Student: The target is large ribosomal subunit protein uL18: MNKLSSNSGRIQRKRRVRAKISGTASRPRLAVFKSLKSIYAQVIDDTIGKTLASAKLSDLKKASNTVDGAKQVGKLIAEKCIALKIVSVTYDRAGYRYHGKVKALAEGAREGGLQF

The starting nanobody is: QVQLQESGGGLVQAGGSLRLSCAASGRTSSILLTGWYRQAPGKEREFVATIFSVGTTYYADSVKGRFTISRDNAKNTVYLQMNSLKPEDTAVYYCAAVLRPTRRSIYDPRFYNYWGQGTQVTVSS

Predicted complex (target, then binder):
């Protein structure tokens, strides 16, 4: 019987997704991270193991841990990418289902100019 | 599908201030960045400042601390507040905007697809 917590199941899904998705300098990986209090994103060049950009709720003055806050984080990470001449990414939802805050972050990133 | 109109240029004494305005019309909700460039006679167009729709700003080193870019979304207008003006700031100032980004630098004028007609700023010594 499998009684793994939801976080343990997510970690296993995250490892499987990472095996299939890898970021490069020209098309880095946009990874999402979600906790009880926050949501944040990183853009990673896996060929050199470097985080190129990151964005989190606390970077925003009036954002809370909501769908709208996640969308704002998405727009912010897109902005940072564009400032680095990055317009194309591979989205890594880190084992989370594509809805709610995870979907909102992706939608915000697309509205901010990223292609994926 | 975006039109940009600059205003606010003029003649000012060194040490003085001016505020430039860039009014946008058309598909303004699709604008990703709006920026200011300037061109002195015989020189190439030079980056001054840009502002993202989210509100983050970037400045050329030569204007940092003296110029402030800001936005009024209700008026679809971006401002450039220019303080402590120097004769070297004399140029035609152009507003520029982009809707879809490319892999070019945001400091490269070719990144921007829409341009205003320019407004002359002259700083006397």
């Amino acid at each position: 019987m499998n009684k793994l917590s939801s976080n343990s199941g997510r970690i296993q899904r995250k490892r499987r997704v990472r095996a299939k998705i890898s970021g490069t300098a020209s098309r880095p990986r946009l990874a999402v991270f979600k906790s009880l209090k926050s949501i944040y994103a990183q853009v990673i060049d896996d060929t050199i193991g470097k985080t190129l950009a990151s964005a989190k709720l606390s970077d925003l003055k009036k954002a809370s841990n909501t769908v709208d806050g996640a969308k704002q984080v998405g727009k912010l990470i897109a902005e940072k990418c564009i400032a680095l001449k990055i317009v194309s990414v591979t989205y890594d939802r880190a084992g989370y289902r594509y809805h709610g805050k995870v979907k909102a972050l992706a939608e915000g990133a697309r509205e901010g100019g990223l292609q994926f | 599908q975006v039109q940009l109109q600059e205003s606010g240029g003029g003649l000012v004494q060194a040490g003085g201030s001016l505020r430039l305005s860039c009014a946008a019309s058309g598909r303004t909700s699709s604008i990703l960045l709006t920026g200011w460039y300037r061109q002195a006679p015989g020189k190439e167009r030079e980056f001054v400042a840009t502002i993202f729709s989210v509100g983050t700003t970037y400045y050329a080193d030569s204007v940092k601390g003296r110029f402030t870019i800001s936005r009024d979304n209700a008026k679809n207008t971006v401002y450039l507040q220019m303080n402590s003006l120097k004769p070297e700031d004399t140029a035609v100032y152009y507003c520029a905007a982009v809707l879809r980004p490319t892999r070019r630098s945001i400091y490269d004028p070719r990144f921007y697809n829409y341009w205003g007609q320019g407004t002359q700023v002259t700083v006397s010594s």

Tutor: All the structures and binding outcomes we discuss are computed, not measured.

Student: Numbering sequentially along each chain, what does S105Y in the binder's CDR3 do?

Tutor: Predicted affinity decreases. Serine only grazes the target's K85, whereas tyrosine rests against it. The added contact doesn't explain the loss, and S105 stays.

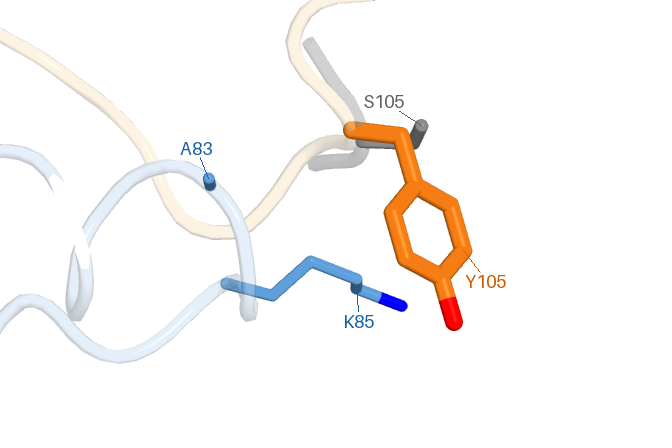
S105Y beside target A83 and K85, with the old side chain gray, the new one orange and target residues blue. Throughout, dashed lines are the polar contacts of just the one model drawn; the description keeps to bonds found in a majority of the models.

Student: What about P101G, in the same loop?

Tutor: It is predicted to bind far worse. Proline sits against the target's I82, V87 and G113, but with glycine the binder cannot be placed reliably. Removing the side chain while loosening the backbone probably costs both packing and loop shape.

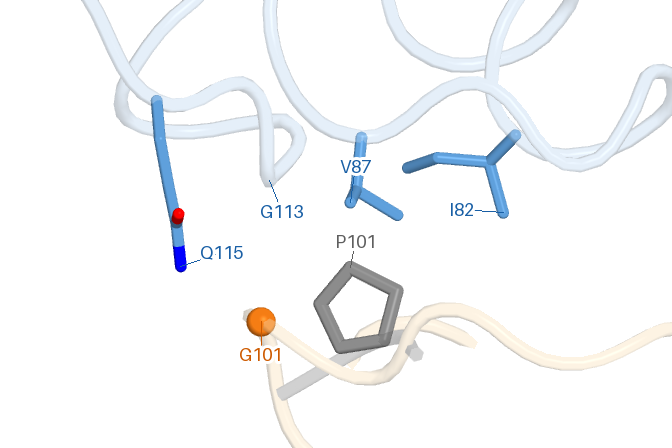
P101G overlaid on the parent's pose, near target I82, V87, G113 and Q115.

Student: And F52W/S105Y/F111P?

Tutor: The predicted effect is strongly negative. In the parent sequence, F52 in CDR2 contacts target E79 and I82, and F111 in CDR3 also meets I82. This design has no dependable pose. Disturbed aromatic packing around I82 is plausible, but the blame cannot be divided among the mutations.

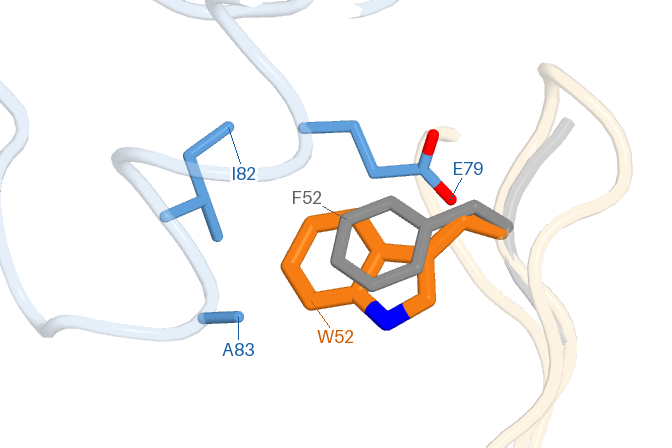
F52W overlaid on the parent's pose, with target E79, I82 and A83.

Student: How does P101L fare?

Tutor: It is expected to be a weaker binder. Leucine keeps proline's contacts with target I82, V87 and G113, and the binder's L32 also reaches G113. The contacts don't account for the decrease, though leucine may be too bulky here.

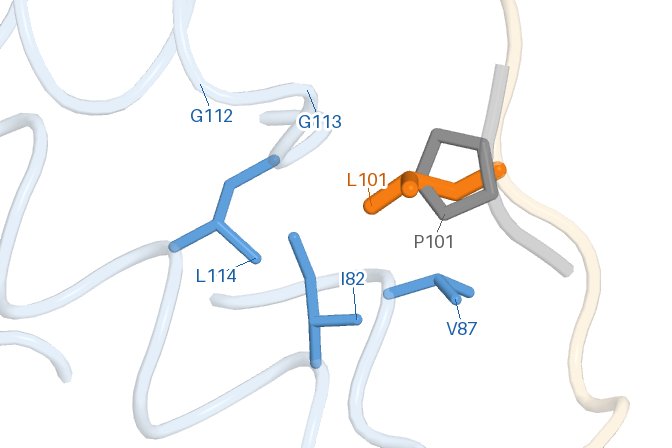
P101L among target I82, V87, G112 and G113.

Student: What happens with S53V in CDR2?

Tutor: Predicted affinity increases, and this becomes the parent sequence. Serine has no steady target contact, and valine only brushes target E79. So little contact suggests an indirect effect, perhaps the branched side chain steadying CDR2.

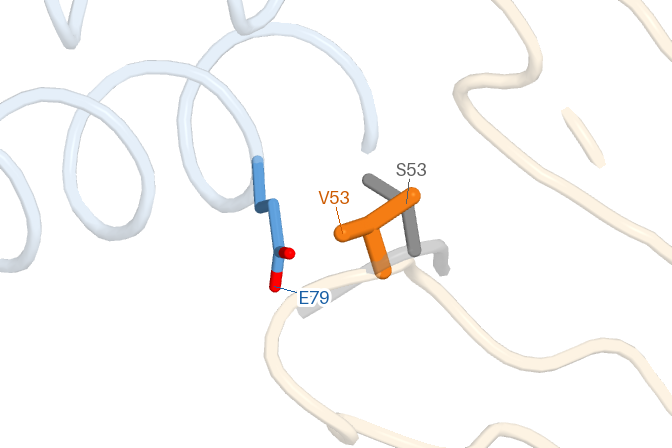
S53V next to target E79.

Student: What does F52H/V53A/R103W do?

Tutor: It is predicted to bind much worse, with no trustworthy model of the complex. It replaces the ring lying on target E79 and I82, the valine just gained, and the CDR3 arginine that hydrogen-bonds to the backbone of target S26. Any of these could matter.

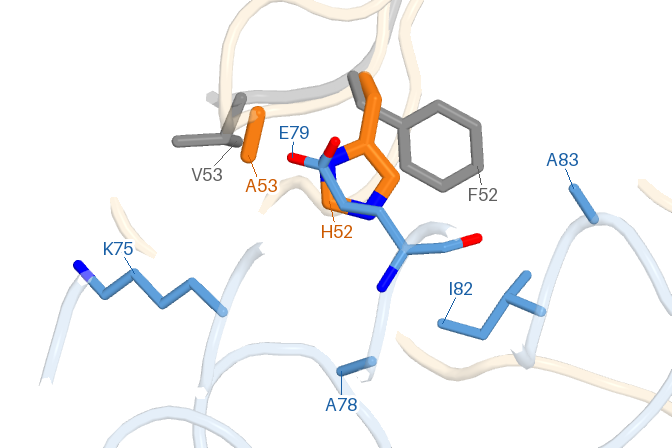
F52H and V53A superimposed on the parent's pose, near target K75, E79, I82 and A83.

Student: And L32H, over in CDR1?

Tutor: The predicted effect is negative. Leucine lies against target G112. Histidine keeps that contact, adds target G113 and hydrogen-bonds to the backbone of target E111, but the binder's P101 loses target V87. The new bond may not repay that loss and the cost of partly burying a polar ring.

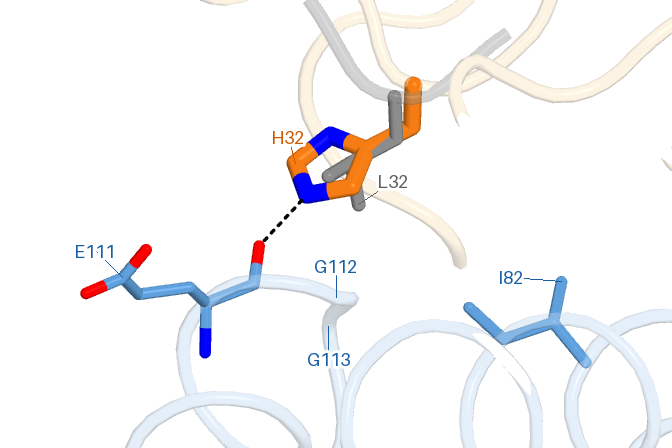
L32H with target I82, E111, G112 and G113.

Student: How about R103K?

Tutor: Predicted affinity is about the same. Lysine keeps the positive charge and exchanges the hydrogen bond to target S26 for packing against target V87, so that bond appears dispensable. The parent sequence keeps R103.

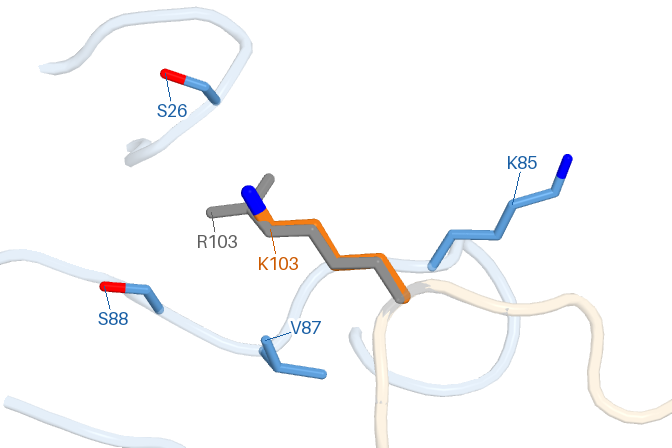
R103K near target S26, K85 and V87.

Student: What comes of V54A/P101G/T102Q?

Tutor: Predicted affinity falls sharply, and no reliable pose emerges. In the parent sequence, V54 in CDR2 lies against target K75 and E79, its backbone hydrogen-bonding to E79, while T102 skims target V87. P101G is very damaging alone and may be enough to explain this.

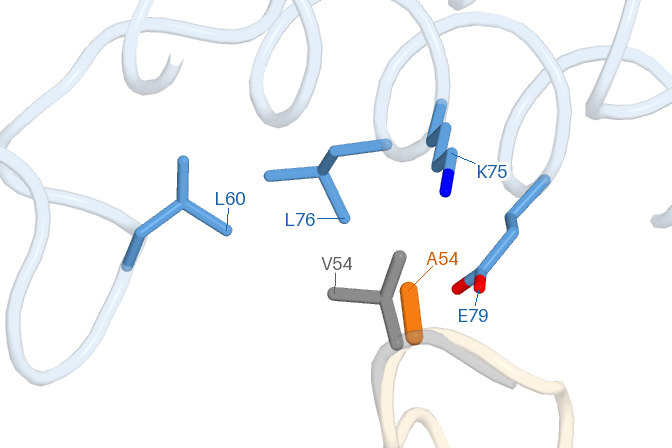
V54A overlaid on the parent's pose, with target L60, K75, L76 and E79.

Student: What does T56L in CDR2 do?

Tutor: This design is predicted to bind better and becomes the parent sequence. Threonine's hydrogen bond to target E79 gives way to leucine packing against target L76, E79 and K80, and the binder's V54 gains L76 too. Glutamate and lysine have nonpolar stems, which a longer side chain can probably cover more fully.

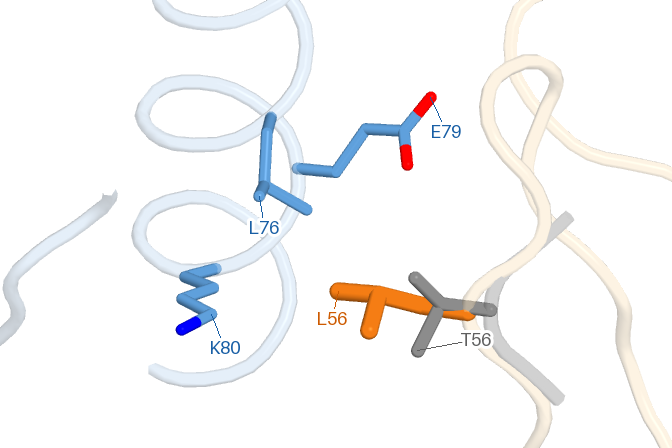
T56L beside target L76, E79 and K80.

Student: And V53Y/V54K/P101W?

Tutor: It is expected to be a far weaker binder, and its placement is uncertain. Both parent valines hydrogen-bond through their backbones to target E79, and P101 fits against target I82, V87 and G113. Large rings may crowd these sites, or lysine may repel target K75, but the causes can't be separated.

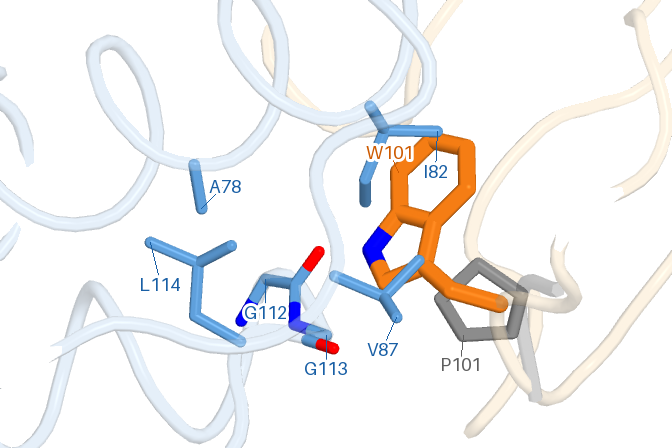
P101W superimposed on the parent's pose, among target I82, V87, G112 and G113.

Student: What about V54L?

Tutor: The predicted effect is roughly neutral, so V54 stays. Like valine, leucine contacts target K75, L76 and E79 and makes the backbone hydrogen bond to E79. Either aliphatic side chain seems to suit this stretch of helix.

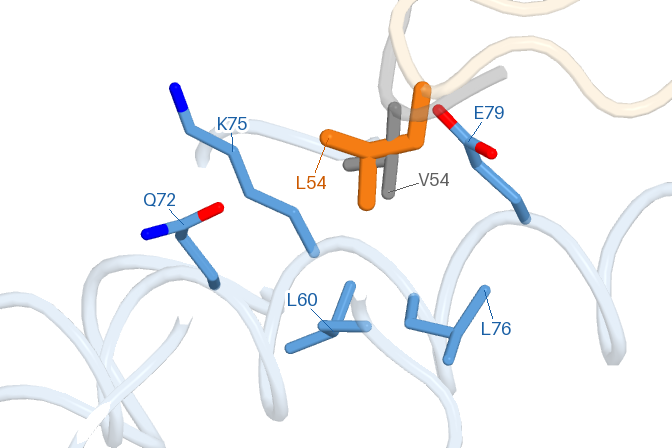
V54L with target L60, Q72, K75, L76 and E79.

Student: And the combination V54L/L56T/P101A?

Tutor: Predicted affinity hardly changes, and the parent sequence stands. L54 keeps valine's contacts, T56 loses target K80 and only grazes L76 and E79, and A101 holds target I82 while losing V87 and G113. The thinner contacts don't explain the even result, though opposing effects may cancel.

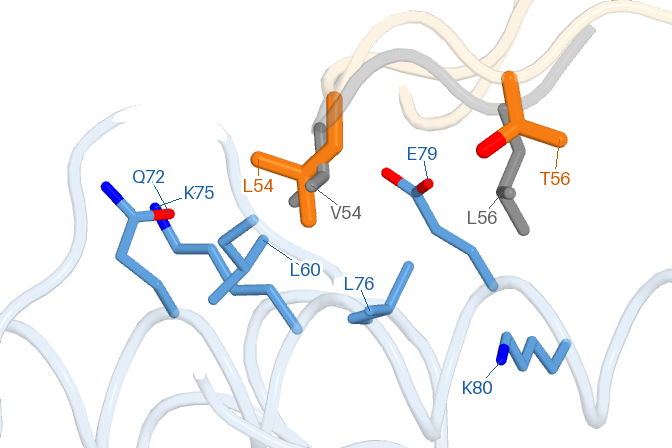
V54L and L56T near target K75, L76, E79 and K80.

Student: How does V54L/T57A/P101A compare with the parent sequence?

Tutor: It is expected to be a stronger binder, and all three mutations carry forward. L54 again preserves valine's contacts, A101 retains only target I82, and the binder's L32 gains target G113. Position 57 in CDR2 has no steady target contact before or after. The contacts offer no clear explanation, and no single mutation can take the credit.

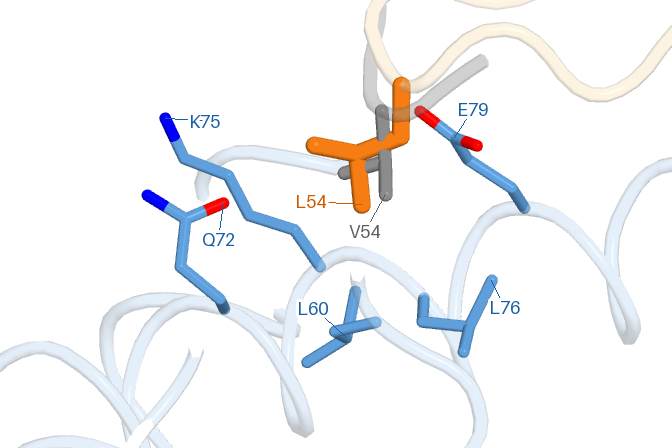
V54L beside target L60, Q72, K75, L76 and E79.

Student: What does L56R do?

Tutor: It is predicted to bind about equally well, so L56 stays. Leucine here contacts target E79 and K80. Arginine lies along target L76 and K80, bringing its positive charge near that lysine's. Its long stem probably substitutes for leucine well enough to offset any repulsion.

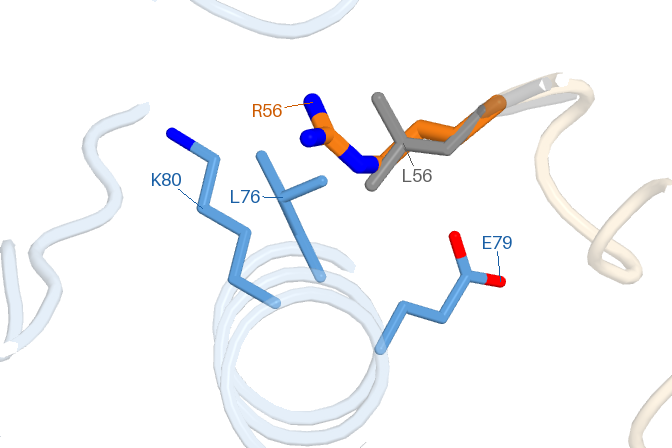
L56R with target L76, E79 and K80.

Student: Which design is best overall?

Tutor: The one carrying S53V/V54L/T56L/T57A/P101A, which has a confidently modelled interface and is predicted to bind far better than the start: QVQLQESGGGLVQAGGSLRLSCAASGRTSSILLTGWYRQAPGKEREFVATIFVLGLAYYADSVKGRFTISRDNAKNTVYLQMNSLKPEDTAVYYCAAVLRATRRSIYDPRFYNYWGQGTQVTVSS

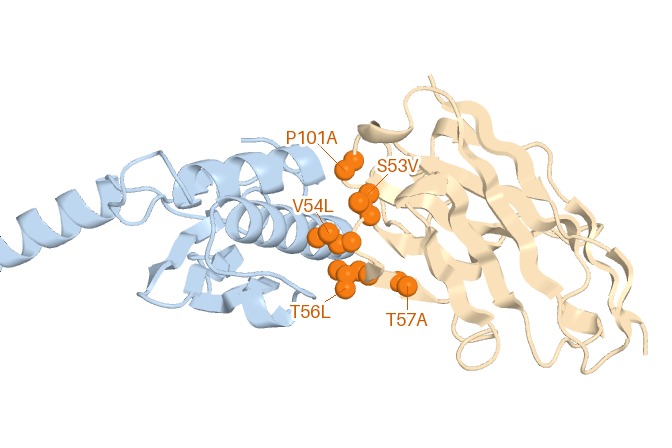
The final complex, with the target pale blue, the binder pale orange and side chains that differ from the start as orange spheres.

Student: So what does this target want from a binder?

Tutor: The predictions favor nonpolar cover along the target helix from K75 to A83. Target I82 is the hub, met by the binder's F52, A101, I106 and F111, while binder Y58 helps cover neighboring A83. In CDR2, they favor valine at 53 and valine or leucine at 54, with both backbones hydrogen-bonding to target E79, and a longer side chain such as leucine or arginine at 56.

Elsewhere on the binder, they favor leucine over histidine at 32, against target G112 and G113, compact proline or alanine at 101, and either arginine or lysine at 103. They argue against glycine or leucine at 101 and tyrosine at 105. Replacing F52 or F111, or introducing Y53, K54 or W101, also looks risky, though that evidence comes only from combined mutations.